Substitutions in a nanobody against an Azospirillum helix-turn-helix transcriptional regulator

Target sequence: MSAGTDLMRVTNILCRERARQGRTQNEVARSMGRTQTTLSRYENGSMLPDVEALFQWAAALGGRVVVEFPKEDA

Starting nanobody, numbered sequentially along the chain: QVQLQESGGGLVQAGGSLRLSCKASGIIFSLTTMTWYRQAPGKERELVALILINGRTATVDSVKGRFTISRDNVQNTVYLEMNNLKPEDTAVYYCNARDAETQERYWGQGTQVTVSS

All structures and binding effects here are computed estimates that have yet to be tested experimentally.

Round 1. R56S shortens a CDR2 arginine that rests against target A60 and hydrogen-bonds to its backbone, near the similarly charged target R23. Scoring R56S suggests poorer predicted binding, and the starting design remains the incumbent. The variant cannot be placed reliably; serine may be too short to cover A60.

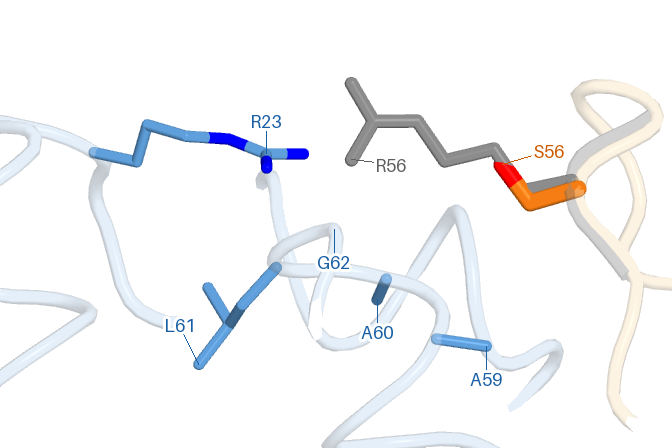
R56S near target R23 and A60, with the old side chain gray, the new one orange and target residues blue. Here and below, any dashes link polar atoms that lie close in one sampled model; the discussion ignores those that don't recur across predictions.

Round 2. G55D, R56K and N96R alter a CDR2 glycine without stable target contact, the arginine beside target A60, and a CDR3 asparagine that grazes target E52. After these substitutions, the binder is predicted to bind tighter, and all are carried forward. D55 stays uninvolved, K56 still covers A60, and R96 forms a salt bridge with E52 as binder R98 and R105 lose theirs. A better-placed partner for E52 could explain the gain, though no substitution is tested alone.

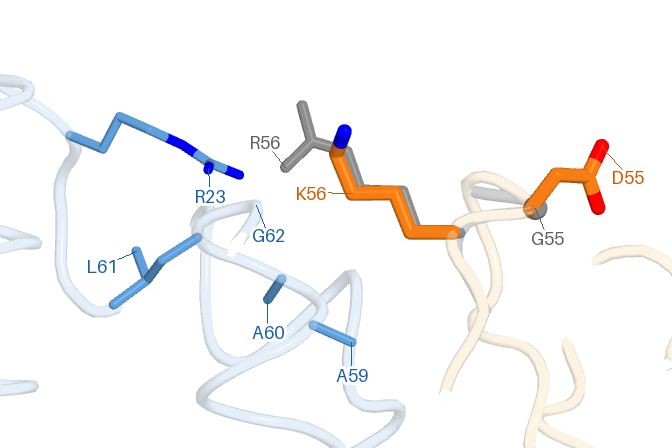
R56K and G55D near target R23, A59 and A60.

Round 3. R98F replaces a CDR3 arginine lying against target G33 and R34, despite sharing the charge of R34. With R98F, the binder is expected to bind much less avidly, so the incumbent stays. No dependable pose emerges; a rigid ring may fit this loop less well than a flexible arginine.

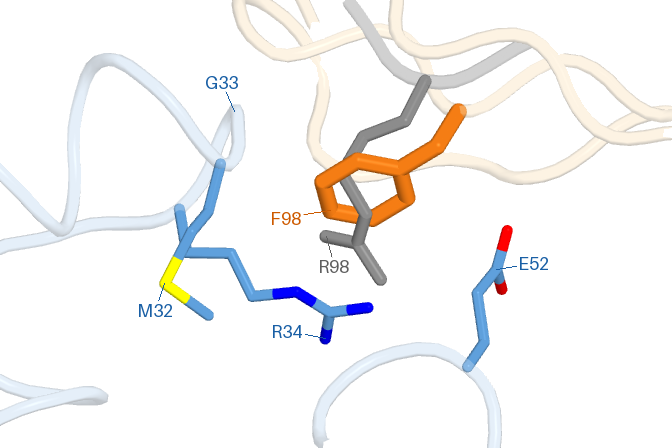
R98F with target M32, G33, R34 and E52.

Round 4. I28T changes a CDR1 residue with no lasting target contact, and A100G trims a CDR3 alanine touching target G33. Scoring the pair suggests better predicted binding, and both join the incumbent. T28 remains uninvolved and G100 only brushes G33, so the contacts do not explain the gain.

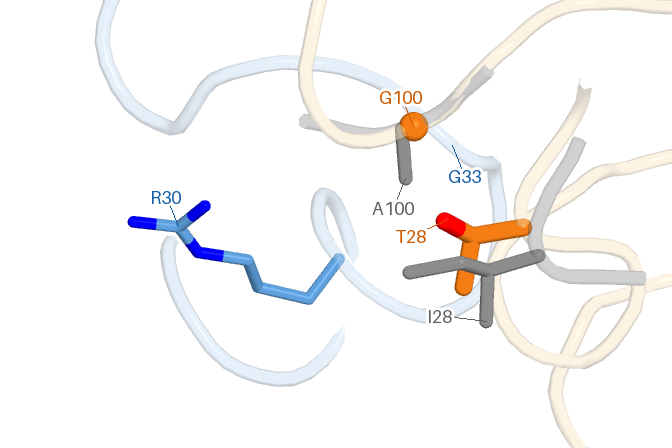
A100G and I28T with target R30 and G33.

Round 5. L52D, I53T and A58S all fall in CDR2. L52 nestles among target S31, Q56, A59 and A60; I53 touches S31 and shares a backbone hydrogen bond with it; A58 skims target F55 and A59. After these substitutions, the binder is predicted to bind far more loosely, and they are dropped. Its placement is uncertain. Burying aspartate beside two alanines is a plausible cost, but the effects cannot be separated.

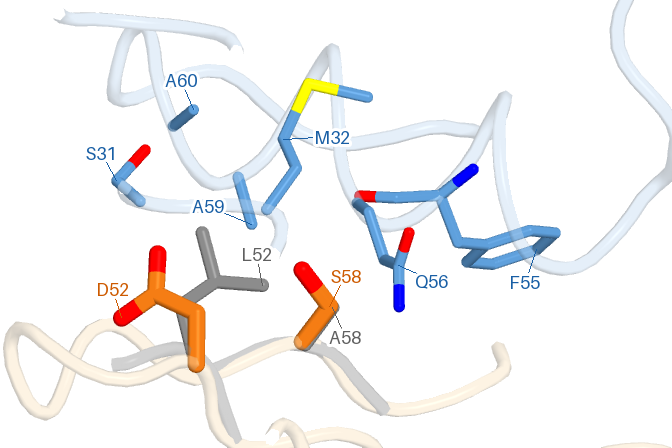
L52D and A58S, overlaid on the earlier design's pose, near target S31, F55, Q56, A59 and A60.

Round 6. N54D puts a negative charge on a CDR2 residue in marginal contact with target R23 and S31. With N54D, the binder is expected to bind more avidly, and this becomes the incumbent. D54 rests against S31 and hydrogen-bonds to it, while binder I53 gains contact with target G33. Carboxylate is a stronger acceptor than an amide, which probably helps, as may the nearby positive R23.

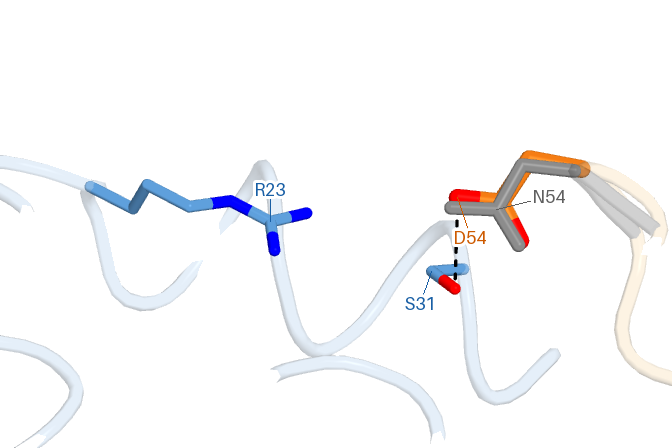
N54D with target R23 and S31.

Round 7. L50I reshapes a CDR2 leucine seated on target F55 and Q56, and G100E enlarges the glycine brushing target G33. Scoring the pair suggests much poorer modelled binding, and neither is kept. The model finds no trustworthy pose. Isoleucine's earlier branch could disturb the fit, or glutamate could crowd the target loop.

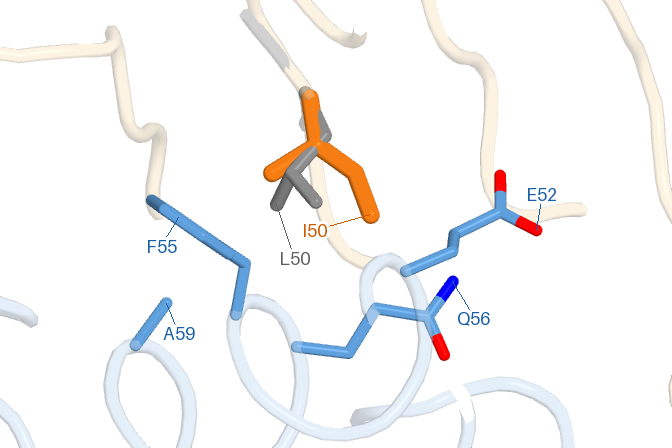
L50I, overlaid on the earlier design's pose, near target E52, F55, Q56 and A59.

Round 8. I53Q and R98Q replace the isoleucine adjoining target S31 and G33 and the arginine against target R34. After both, the binder is predicted to bind far more loosely, and the incumbent stands. Q98 hydrogen-bonds to R34 and the G33 backbone, but binder Q103 loses its own bond to G33, and Q53 gives up the backbone bond to S31. The new polar contacts apparently fail to repay these losses.

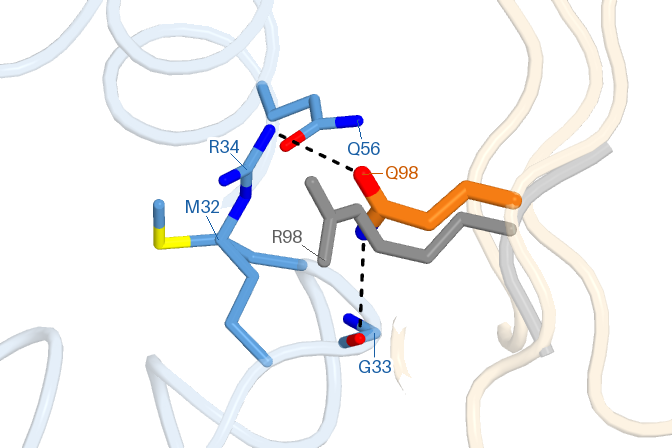
R98Q with target M32, G33, R34 and Q56.

Round 9. I53Y and D54N alter the two CDR2 residues hydrogen-bonded to target S31. With this pair, the binder is expected to bind much less avidly, and both are discarded. No reliable complex is obtained. D54N reverses the favorable step of round 6, and tyrosine may also be too bulky beside target G33.

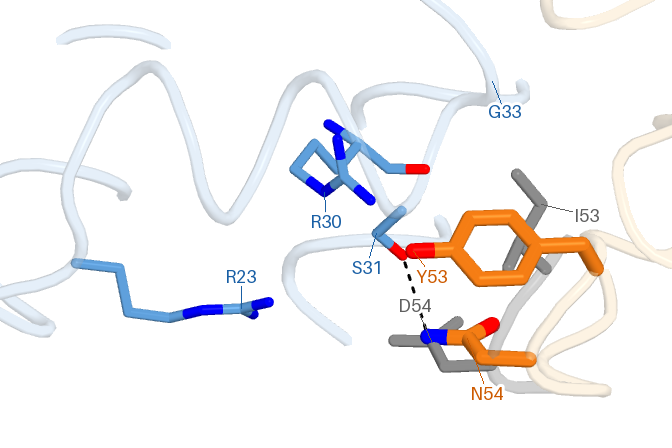
I53Y and D54N with target R23, R30, S31 and G33.

Round 10. R96K changes the salt-bridge partner of target E52, and Q103R replaces a CDR3 glutamine that hydrogen-bonds to the target G33 backbone and touches target R34 and T35. Scoring these suggests poorer predicted binding, leaving the incumbent unchanged. K96 keeps the salt bridge, whereas R103 retains only a glancing contact with T35. Losing the glutamine's fit seems the likelier cost, although binder R98 takes over the bond to G33.

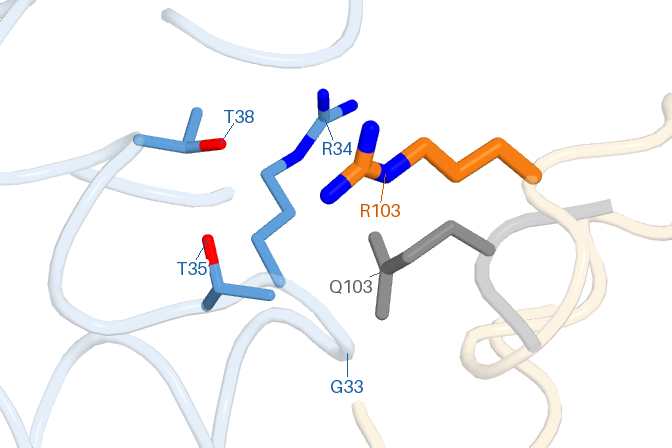
Q103R with target G33, R34, T35 and T38.

Round 11. L31F alters a CDR1 residue without regular target contact, and L50W enlarges the leucine on target F55 and Q56. After these substitutions, the binder is predicted to bind far more loosely, and neither is retained. F31 grazes target R30, and W50 still meets F55 and Q56. However, the hydrogen bond to Q56 passes from binder T33 to binder T35, and binder L47 and K56 each lose a contact, suggesting that the large ring displaces its neighbors.

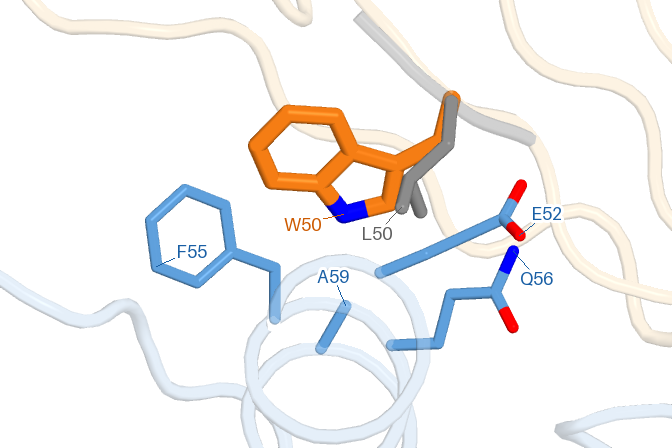
L50W with target E52, F55, Q56 and A59.

Round 12. L50H changes only the leucine against target F55 and Q56. With L50H, the binder is expected to bind much less avidly, so leucine stays. The pose is unresolved. A flat, polar imidazole probably matches F55 poorly compared with an aliphatic side chain.

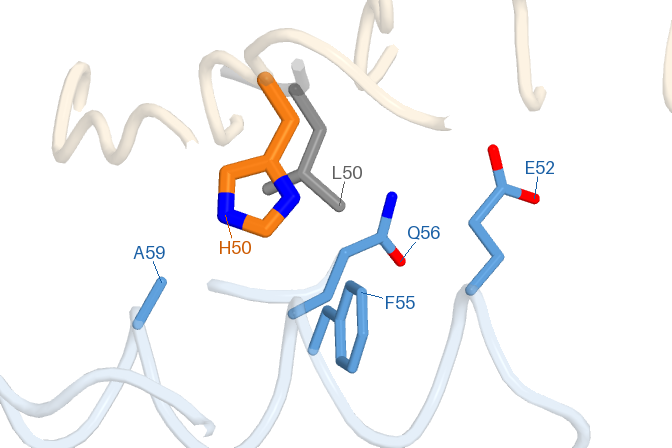
L50H with target E52, F55, Q56 and A59.

Round 13. L31D, L50I and K56L change the uninvolved CDR1 leucine, the leucine on target F55 and Q56, and the lysine, which now touches target A59 and A60 and hydrogen-bonds to the A60 backbone. Scoring the set suggests poorer modelled binding, and the incumbent holds. D31 stays uninvolved and I50 keeps both contacts, but L56 only rests against A60. Leucine's shorter reach and lack of a side-chain donor may account for part of the loss.

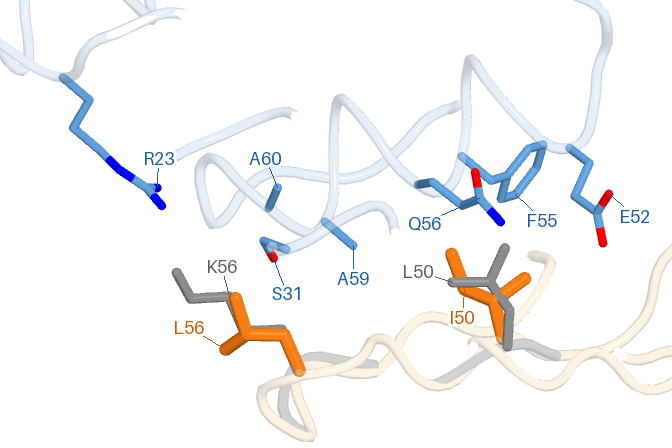
L50I and K56L near target R23, F55, Q56, A59 and A60.

Round 14. L52I, A58L and R98K alter the leucine among target S31, Q56, A59 and A60, the alanine skimming target F55 and A59, and the arginine on target R34. After these substitutions, the binder is predicted to bind far more loosely, and all are rejected. I52 and K98 keep the same partners and L58 presses against F55, yet binder T33, D54 and K64 lose close contact with target M32, S31 and R64, respectively. Changes in shape may shift the wider interface.

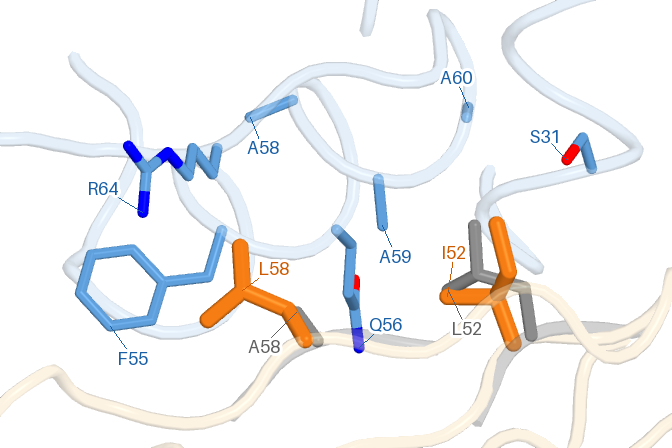
L52I and A58L near target S31, F55, Q56, A59 and A60.

Round 15. T35V removes the CDR1 hydroxyl that hydrogen-bonds to target E52, and L50P replaces the leucine on target F55 and Q56. With both, the binder is expected to bind much less avidly, and the incumbent is kept. V35 merely touches E52, which gains a hydrogen bond from binder Y37, while P50 leaves F55 and scarcely reaches Q56. Uncovering F55 is probably costly, and proline may distort the strand.

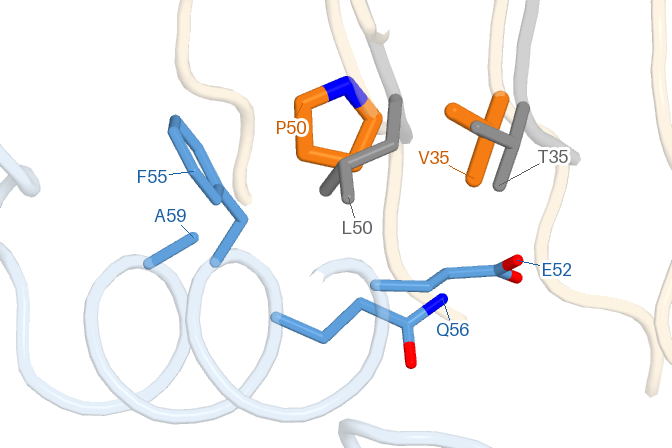
L50P and T35V with target E52, F55, Q56 and A59.

Round 16. T35K, K56I and R98D replace the threonine bonded to target E52, the lysine on target A59 and A60, and the arginine against target R34. Scoring them suggests much poorer predicted binding, and none is adopted. No credible pose results, although K35 and D98 are opposite in charge to E52 and R34. Fit may matter more than nominal charge pairing, but the cause is not isolated.

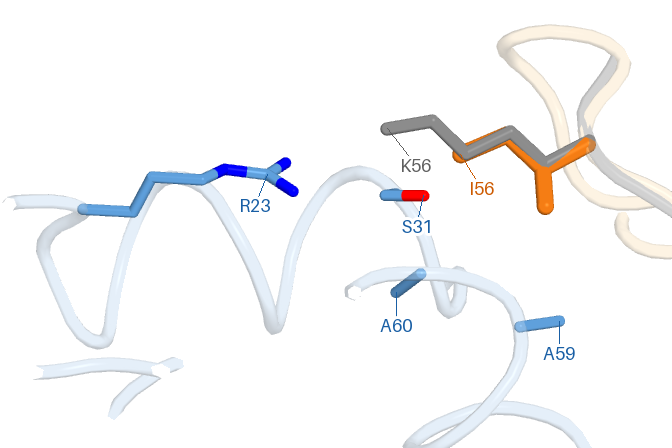
K56I, overlaid on the earlier design's pose, near target R23, S31, A59 and A60.

The best design is the incumbent from round 6, carrying I28T, N54D, G55D, R56K, N96R and A100G. It has a confidently modelled interface and is predicted to bind far better than the start.

Final sequence: QVQLQESGGGLVQAGGSLRLSCKASGITFSLTTMTWYRQAPGKERELVALILIDDKTATVDSVKGRFTISRDNVQNTVYLEMNNLKPEDTAVYYCRARDGETQERYWGQGTQVTVSS

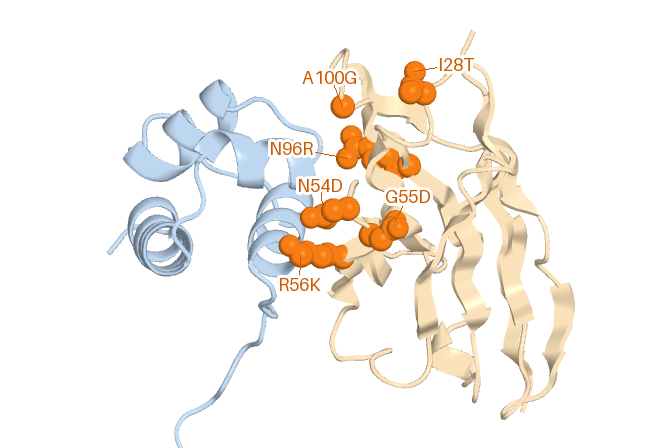
The final complex, with the target pale blue, the binder pale orange and side chains that differ from the start as orange spheres.

The predictions favor aliphatic cover for the target helix bearing F55, Q56, A59 and A60, supplied by binder L47, L50, L52 and V60. Polar groups flank it: binder T35 and a positive residue at 96 engage target E52, binder T33 hydrogen-bonds to Q56, and binder D61 pairs with target R64. Binder position 56 appears to need a long side chain with a donor, such as lysine, to reach A60.

Along target S31 to T35, the predictions favor the backbone bond from binder I53, aspartate at 54, arginine at 98 and glutamine at 103. They argue against serine at 56, phenylalanine at 98 and histidine at 50. Every other replacement of binder L50, L52, I53 or R98 also fares worse in the models, though always alongside other substitutions. Removing an apparent charge repulsion is no sure gain if the side chain's fit is lost with it.